The binder, a nanobody, covered a patch of helices and adjoining loops on a response regulator from Achromobacter, where charged and polar side chains lay among hydrophobic ones. Every structure and binding outcome described here was computed, and none was measured.

Target sequence: MTDQPLTQCKPTAVLVVEDDETARWLIAELLDQAGYLVSQAGNADEALRCLRDHADIRAIITDIEMPGTMNGFEMALQVKAERPHLVFMITSGRRCHGAHQLPIGMVFGLKPWAPDDMLAILGSLLLGSPAQS

Starting binder sequence: EVQLVESGGGLVQPGGSLRLSCAASGFTFSYYAMSWVRQAPGKGLEWVSYISGSSSRINYADSVKGRFTISRDNSKNTLYLQMNSLRAEDTASYYCARFSLLKYGLDVWGQGTLVTVSS

Predicted starting complex, target first:
Amino acid sequence: MTDQPLTQCKPTAVLVVEDDETARWLIAELLDQAGYLVSQAGNADEALRCLRDHADIRAIITDIEMPGTMNGFEMALQVKAERPHLVFMITSGRRCHGAHQLPIGMVFGLKPWAPDDMLAILGSLLLGSPAQS
Amino acid sequence: EVQLVESGGGLVQPGGSLRLSCAASGFTFSYYAMSWVRQAPGKGLEWVSYISGSSSRINYADSVKGRFTISRDNSKNTLYLQMNSLRAEDTASYYCARFSLLKYGLDVWGQGTLVTVSS
Repeated sequence: MTDQPLTQCKPTAVLVVEDDETARWLIAELLDQAGYLVSQAGNADEALRCLRDHADIRAIITDIEMPGTMNGFEMALQVKAERPHLVFMITSGRRCHGAHQLPIGMVFGLKPWAPDDMLAILGSLLLGSPAQS
Repeated sequence: EVQLVESGGGLVQPGGSLRLSCAASGFTFSYYAMSWVRQAPGKGLEWVSYISGSSSRINYADSVKGRFTISRDNSKNTLYLQMNSLRAEDTASYYCARFSLLKYGLDVWGQGTLVTVSS
């Protein structure tokens, strides 16, 4: 009946969405070595299933250019609207010169991310986001 | 409170046209994919059309392709269905519905607007 409270923080759960298996594995390894609990998805459908199965995911690193019923940017915006506490790092292989403002907790960057920049930006997003859902 | 309110239904002759509207409130409309669904009297629900948040992706049921056009105006929080070349079999209550990615289904529905196609 009585559970002792854990004295250590649970690792922050993150999801990597990338269709290139090698790139996906390398990003996941980087994040794992940094202490994150990492889930992987190769496409938008897998990513959405993972999100449905794992309510504790706090961050998504995703490519904007994925096949599916909506583009990766539309998916990210709707997922953010449905789970406002999620933070997003959205990547693209091309420049995006939008007049749009991204919601708080989202950043956009050109591929490839430098590993140290990826980790620093992710950490900043997680600190700046409301923790409770 | 999340609400969807349809309007524009009515009586129309075969071959005629109607434009349905759906006013959305209580949520960020532009972030959500939307659908039209209809129910003929005494029948089950039939999906009619889908539009993604930015309108980058649009789909229709085979029964309405070439005759119906879904659109949205995100600045007015309004979804539309332009129905042309109406037929008796299009007689139904038409519902505006919001799609939830994380619940995998339509999670918010309007009250419906009745379209009757009759000579």

Residues are numbered sequentially along each chain, without an antibody numbering scheme. Initially, the binder's CDR1 lay against target L77, Q78, A81 and E82, its CDR2 met target E74, and its CDR3 reached between target L48 and R83. Each variant was made from, and compared with, the best design so far, called the reference.

## Position 101

With L to M at position 101 in CDR3, the variant's predicted affinity for the target decreased. The leucine had packed against target L48, M75 and Q78, while its backbone hydrogen-bonded to R52 and E82. Methionine kept all of this and also reached target M70, so the contacts did not explain the decline. A flexible, unbranched side chain may have cost more to hold in place.

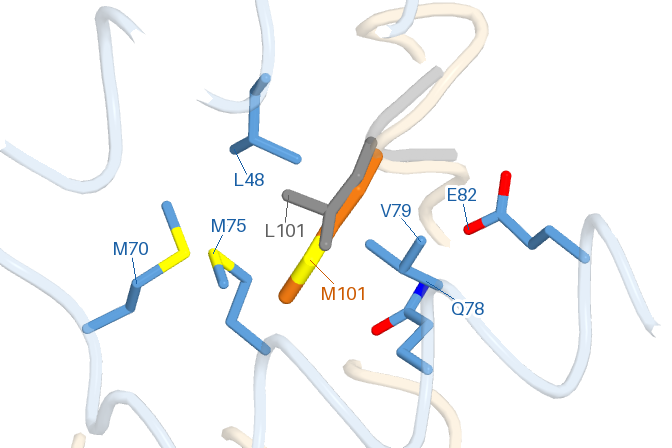
L to M at position 101 near target L48, M70, M75 and Q78, with the old side chain gray, the new one orange and target residues blue. The close-ups each come from a single predicted structure, whose polar contacts are dashed; some don't hold up in repeat predictions, and the text doesn't count them.

## Position 54

Introduced into the reference, S to D at position 54 in CDR2 impaired predicted binding. The serine had hydrogen-bonded to target E74 through both backbone and side chain, whereas the variant could not be placed reliably on the target. Aspartate probably brought a repelling negative charge up to the glutamate.

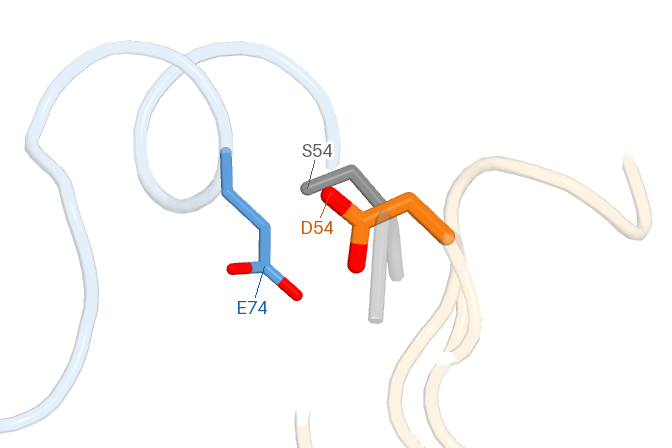
S to D at position 54, with target E74.

## Positions 52 and 102

The variant with S to E at position 52 and L to T at position 102 was predicted to engage the target far less strongly than the reference, and its binding mode was uncertain. Binder S52 had hydrogen-bonded to target E74, while binder L102 had nestled among target L51, V79, E82 and R83. Glutamate plausibly repelled E74, and the small, polar threonine may have left the leucine's site underfilled. Either could have been responsible.

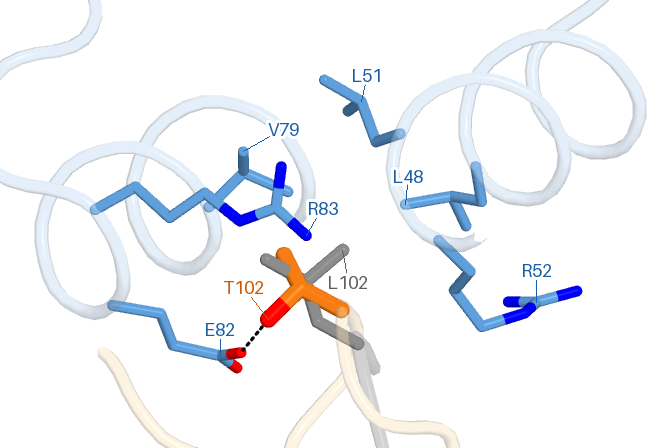
L to T at position 102, with target L51, V79, E82 and R83.

## Positions 56 and 102

With S to Y at position 56 and L to H at position 102, predicted affinity fell sharply, and no dependable model of the complex emerged. Tyrosine may have been too bulky to reproduce the serine's hydrogen bond to target E74. Histidine offered a polar ring where leucine had met the hydrophobic target residues L51 and V79. The two effects could not be separated.

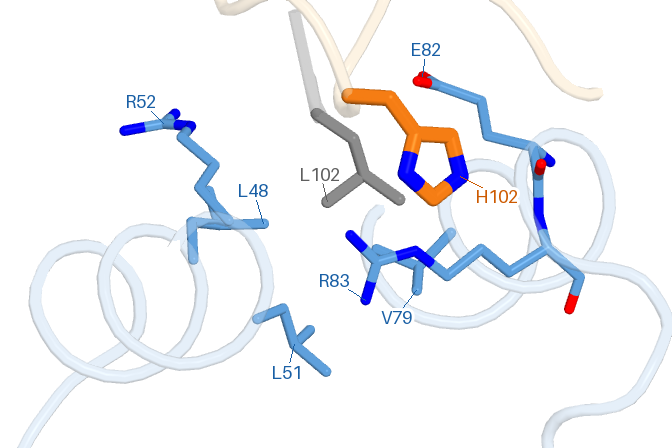
L to H at position 102, laid onto the earlier design's pose, with target L51, V79, E82 and R83.

## Positions 100 and 101

Together, S to L at position 100 and L to V at position 101 boosted predicted binding. Binder L100 packed against target E82 in place of the serine's hydrogen bond. V101 traded contact with target M75 for M70, retaining L48, Q78 and the backbone bonds to R52 and E82.

Elsewhere, binder Y50 and R57 gained hydrogen bonds to the backbone of target T69 and M66, respectively, and the S56 backbone bonded to target E74, although binder Y32 lost contact with E82. These changes suggested that the whole binder had settled slightly differently. This variant became the reference.

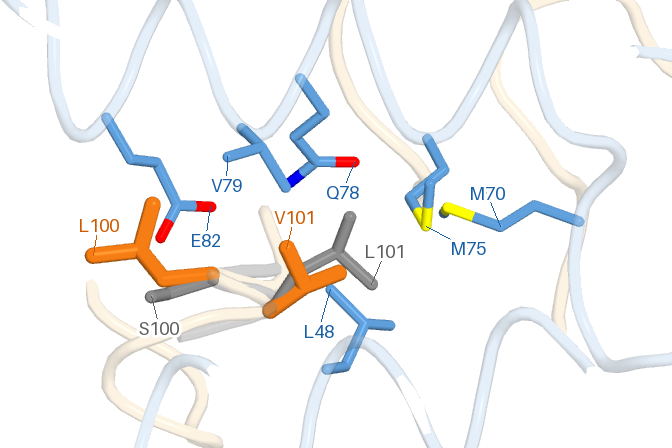
L to V at position 101 and S to L at position 100, with target L48, M70, M75, Q78 and E82.

## Positions 56 and 99

The variant with S to R at position 56 and F to Y at position 99 was predicted to engage the target much less strongly than the reference. Y99 preserved the backbone hydrogen bond to target Q78. R56, however, merely rested against target E74, losing the serine's backbone and side-chain hydrogen bonds and forming no salt bridge. That loss was the likelier cause, suggesting that geometry mattered more here than opposite charge.

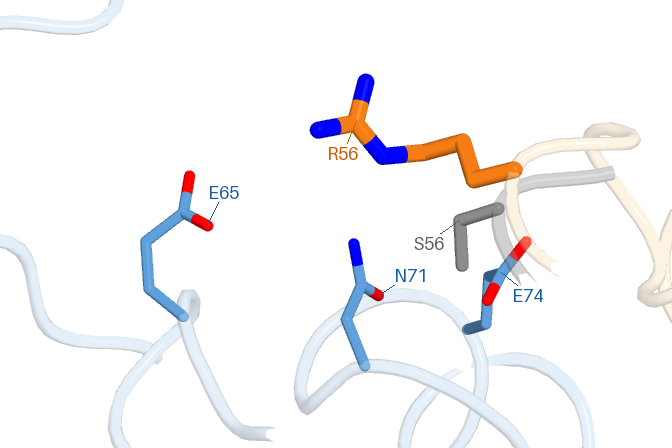
S to R at position 56, with target E65, N71 and E74.

## Positions 100 and 102

With L to Y at position 100 and L to K at position 102, predicted affinity dropped steeply, and the variant's placement was unreliable. Both leucines had touched target E82. Tyrosine added bulk there, while lysine brought a charge to a site bordered by target L51, V79 and the positive R83. Neither edit was isolated, but every replacement of L102 so far had accompanied a large decline.

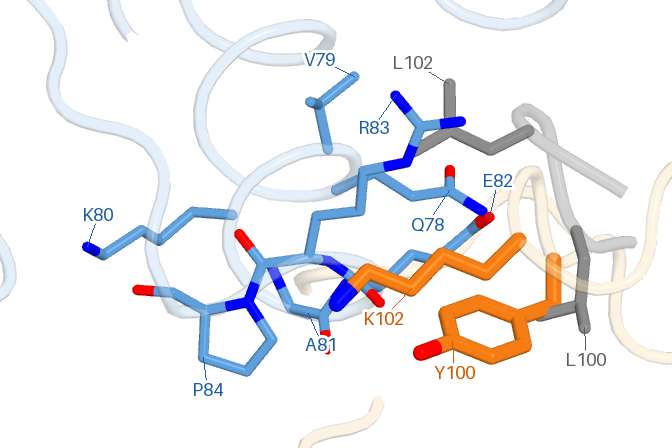
L to K at position 102 and L to Y at position 100, laid onto the earlier design's pose, with target V79, E82 and R83.

## Positions 52 and 54

Combining S to T at position 52 with S to L at position 54 strengthened predicted binding. Threonine kept the hydrogen bond to target E74 and added packing against M70 and E74. Leucine gave up the serine's side-chain bond but kept the backbone bond and reached target F73. The backbone of binder S55 also bonded to E74. The pair apparently added hydrophobic contact while keeping the glutamate supplied with donors, and both edits were carried forward.

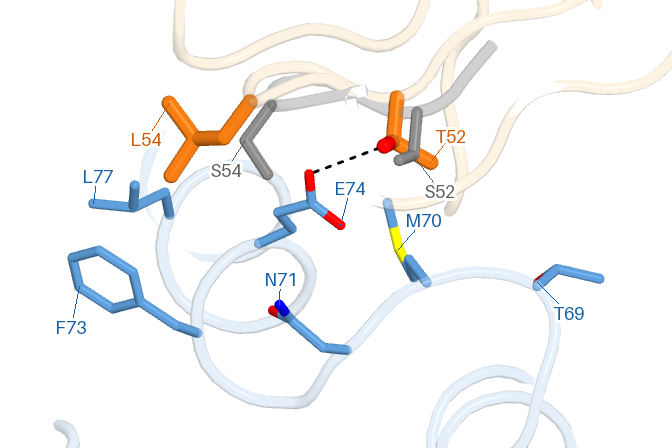
S to L at position 54 and S to T at position 52, with target M70, F73 and E74.

## Positions 57 and 102

The variant with R to H at position 57 and L to F at position 102 engaged the target less strongly than the reference in the prediction. Histidine kept the hydrogen bond to the backbone of target G68 and the contact with T69, and added M70 and N71, but lost arginine's bond to the M66 backbone. F102 retained the leucine's contacts and also touched target R52, which binder Y104 no longer did. Either histidine's shorter reach or crowding by the phenyl ring could have explained the decline.

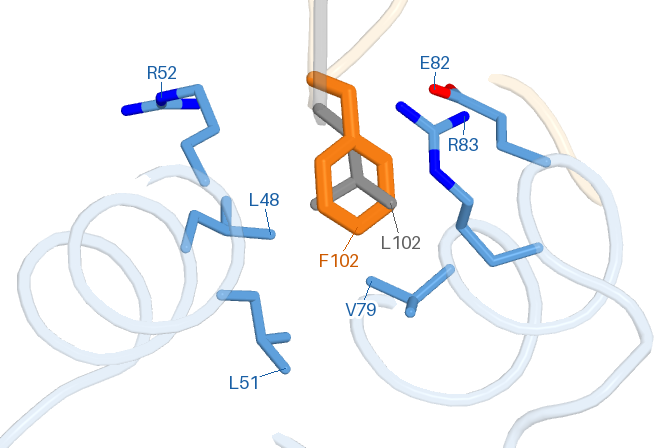
L to F at position 102, with target L51, R52, V79, E82 and R83.

## Positions 33 and 101

With A to P at position 33 in CDR1 and V to L at position 101, predicted affinity decreased greatly, and the binder's position on the target became uncertain. The alanine's backbone had hydrogen-bonded to target Q78. Proline lacks an amide hydrogen and restricts the backbone, so it may have broken that bond. Leucine had been accommodated at 101 in the starting design, making proline the stronger suspect.

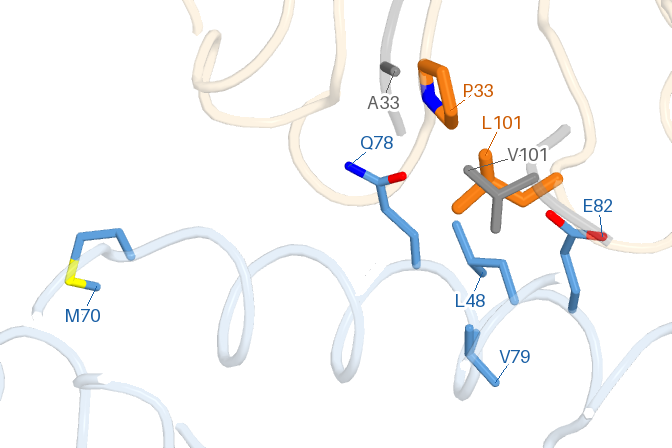
V to L at position 101 and A to P at position 33, with target L48, M70, Q78 and E82.

## Position 104

On its own, Y to P at position 104 boosted predicted binding. Both residues lay against target R52, so the contacts offered no explanation. An effect on the shape or flexibility of CDR3 was possible but unproven. The proline was adopted into the reference.

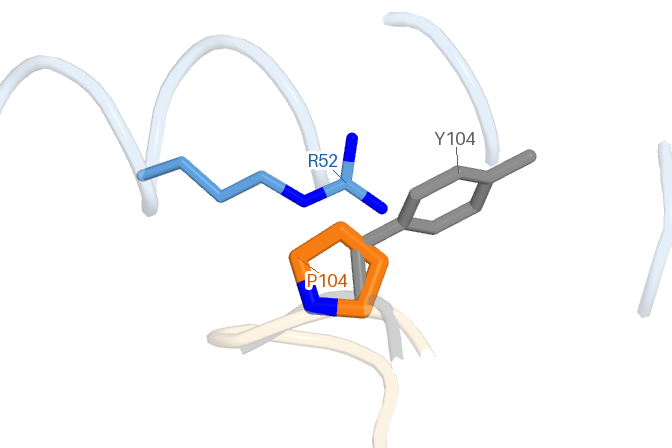
Y to P at position 104, with target R52.

## Positions 33 and 105

The variant with A to M at position 33 and G to E at position 105 was predicted to engage the target more strongly than the reference. M33 kept the backbone bond to target Q78, neither residue at 105 made lasting contact with the target, and binder Y50 lost its bond to target T69. The contacts thus left the gain unexplained. Both edits were carried forward.

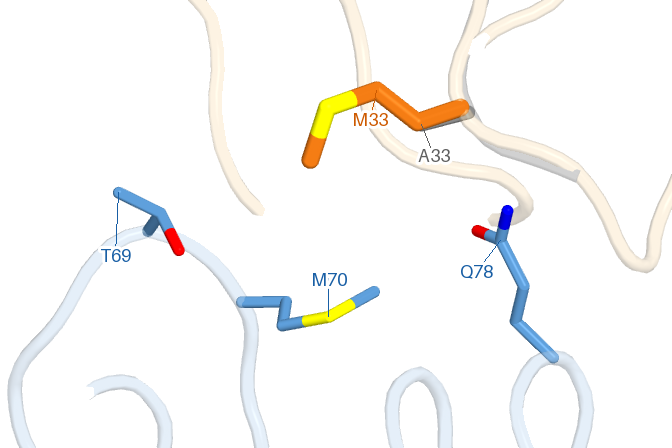
A to M at position 33, with target T69, M70 and Q78.

## Positions 99 and 103

With F to Y at position 99 and K to S at position 103, predicted affinity was roughly maintained. The backbone bond from 99 to target Q78 persisted. Lysine had only grazed target R52 and E82, and serine grazed E82 alone, so neither edit appeared to disturb much. The tolerance of Y99 here further implicated R56 in the earlier decline. The reference was retained.

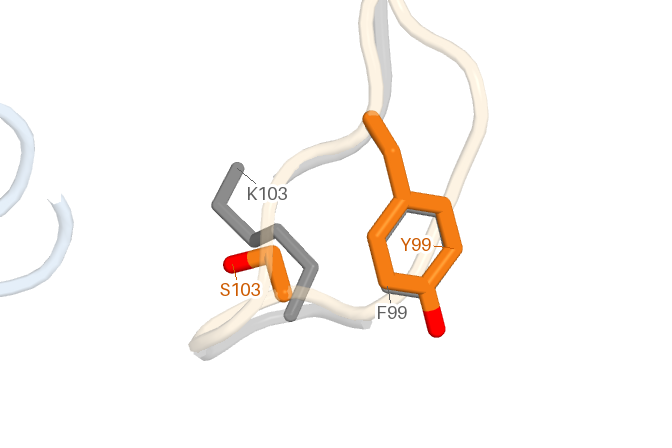
F to Y at position 99 and K to S at position 103, with no target residue close enough to be drawn.

## Positions 54 and 104

Introduced together, L to S at position 54 and P to D at position 104 scarcely altered predicted binding. Serine lost contact with target F73 but regained its side-chain bond to E74. Binder S55 lost its backbone bond to E74, while S56 gained a hydrogen bond to target N71. D104 formed a salt bridge with target R52. Gains and losses may have cancelled, or each may have been small, and the reference stood.

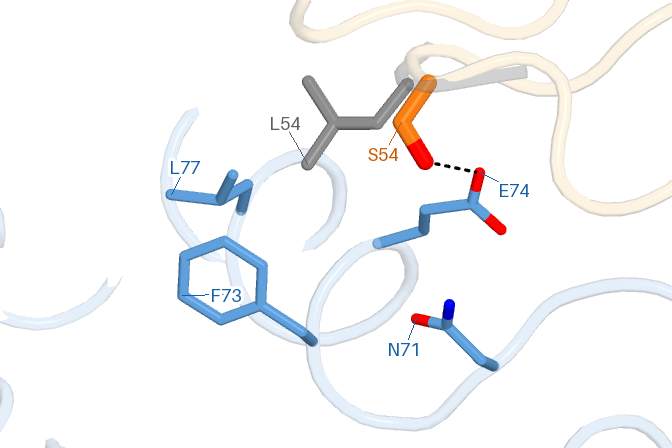
L to S at position 54, with target N71, F73 and E74.

## Positions 52 and 104

The variant with T to S at position 52 and P to D at position 104 was predicted to engage the target about as strongly as the reference. Serine still touched target M70 and hydrogen-bonded to E74, but no longer packed against the glutamate. Binder M33 gained contact with target T69 and M70, and binder Y50 with T69. The salt bridge from D104 to target R52 again came with no net gain, perhaps because water competed for both charges. Neither edit was kept.

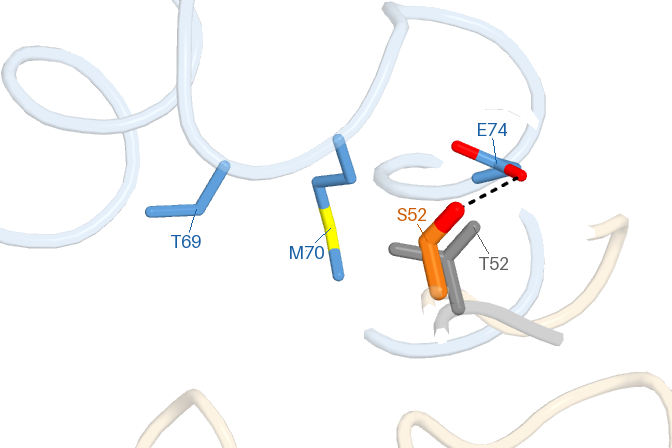
T to S at position 52, with target T69, M70 and E74.

## Positions 99 and 100

With F to Y at position 99 and L to I at position 100, predicted affinity was essentially unchanged. Y99 kept the backbone bond to target Q78, and isoleucine lay against target E82 as leucine had. Either branched aliphatic side chain apparently sufficed at 100, and the reference remained in place.

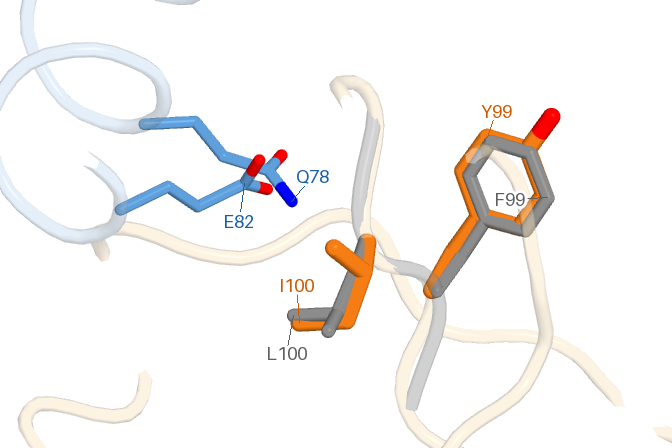
F to Y at position 99 and L to I at position 100, with target Q78 and E82.

## What the predictions favored

The best design overall carried M33, T52, L54, L100, V101, P104 and E105. It had a confidently modelled interface and was predicted to bind far better than the starting binder.

Final binder sequence: EVQLVESGGGLVQPGGSLRLSCAASGFTFSYYMMSWVRQAPGKGLEWVSYITGLSSRINYADSVKGRFTISRDNSKNTLYLQMNSLRAEDTASYYCARFLVLKPELDVWGQGTLVTVSS

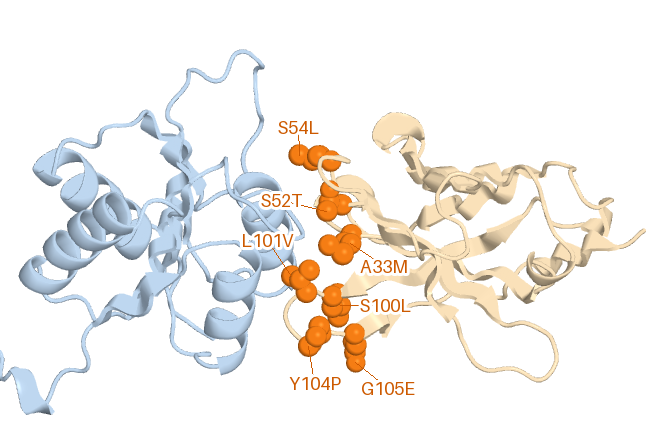
The whole final complex, with the target pale blue, the binder pale orange and side chains that differ from the start as orange spheres.

Around target E74, the predictions favored neutral hydrogen-bond donors: serine or threonine at binder position 52, serine at 56, and the backbone of 54 to 56. Position 54 accepted serine or a leucine reaching target F73. Binder R57 was best retained against the backbone of target M66 and G68. Target Q78 was held by the backbone of binder 33 and 99, which tolerated alanine or methionine and phenylalanine or tyrosine, respectively, with binder Y31 and Y32 packing nearby.

In CDR3, the predictions favored aliphatic side chains: leucine or isoleucine at 100 against target E82, valine at 101 against L48, M70 and Q78, and leucine at 102 against L51 and V79. Backbone bonds from this loop to target R52 and E82 ran through every improved design. At 104, proline was preferred to tyrosine, and aspartate offered no evident advantage.

The predictions disfavored aspartate at 54 and methionine at 101, each tested alone. On the weaker evidence of paired edits, they also argued against glutamate at 52, bulky residues at 56, proline at 33 and any of the tested replacements for leucine at 102, especially the polar or charged ones.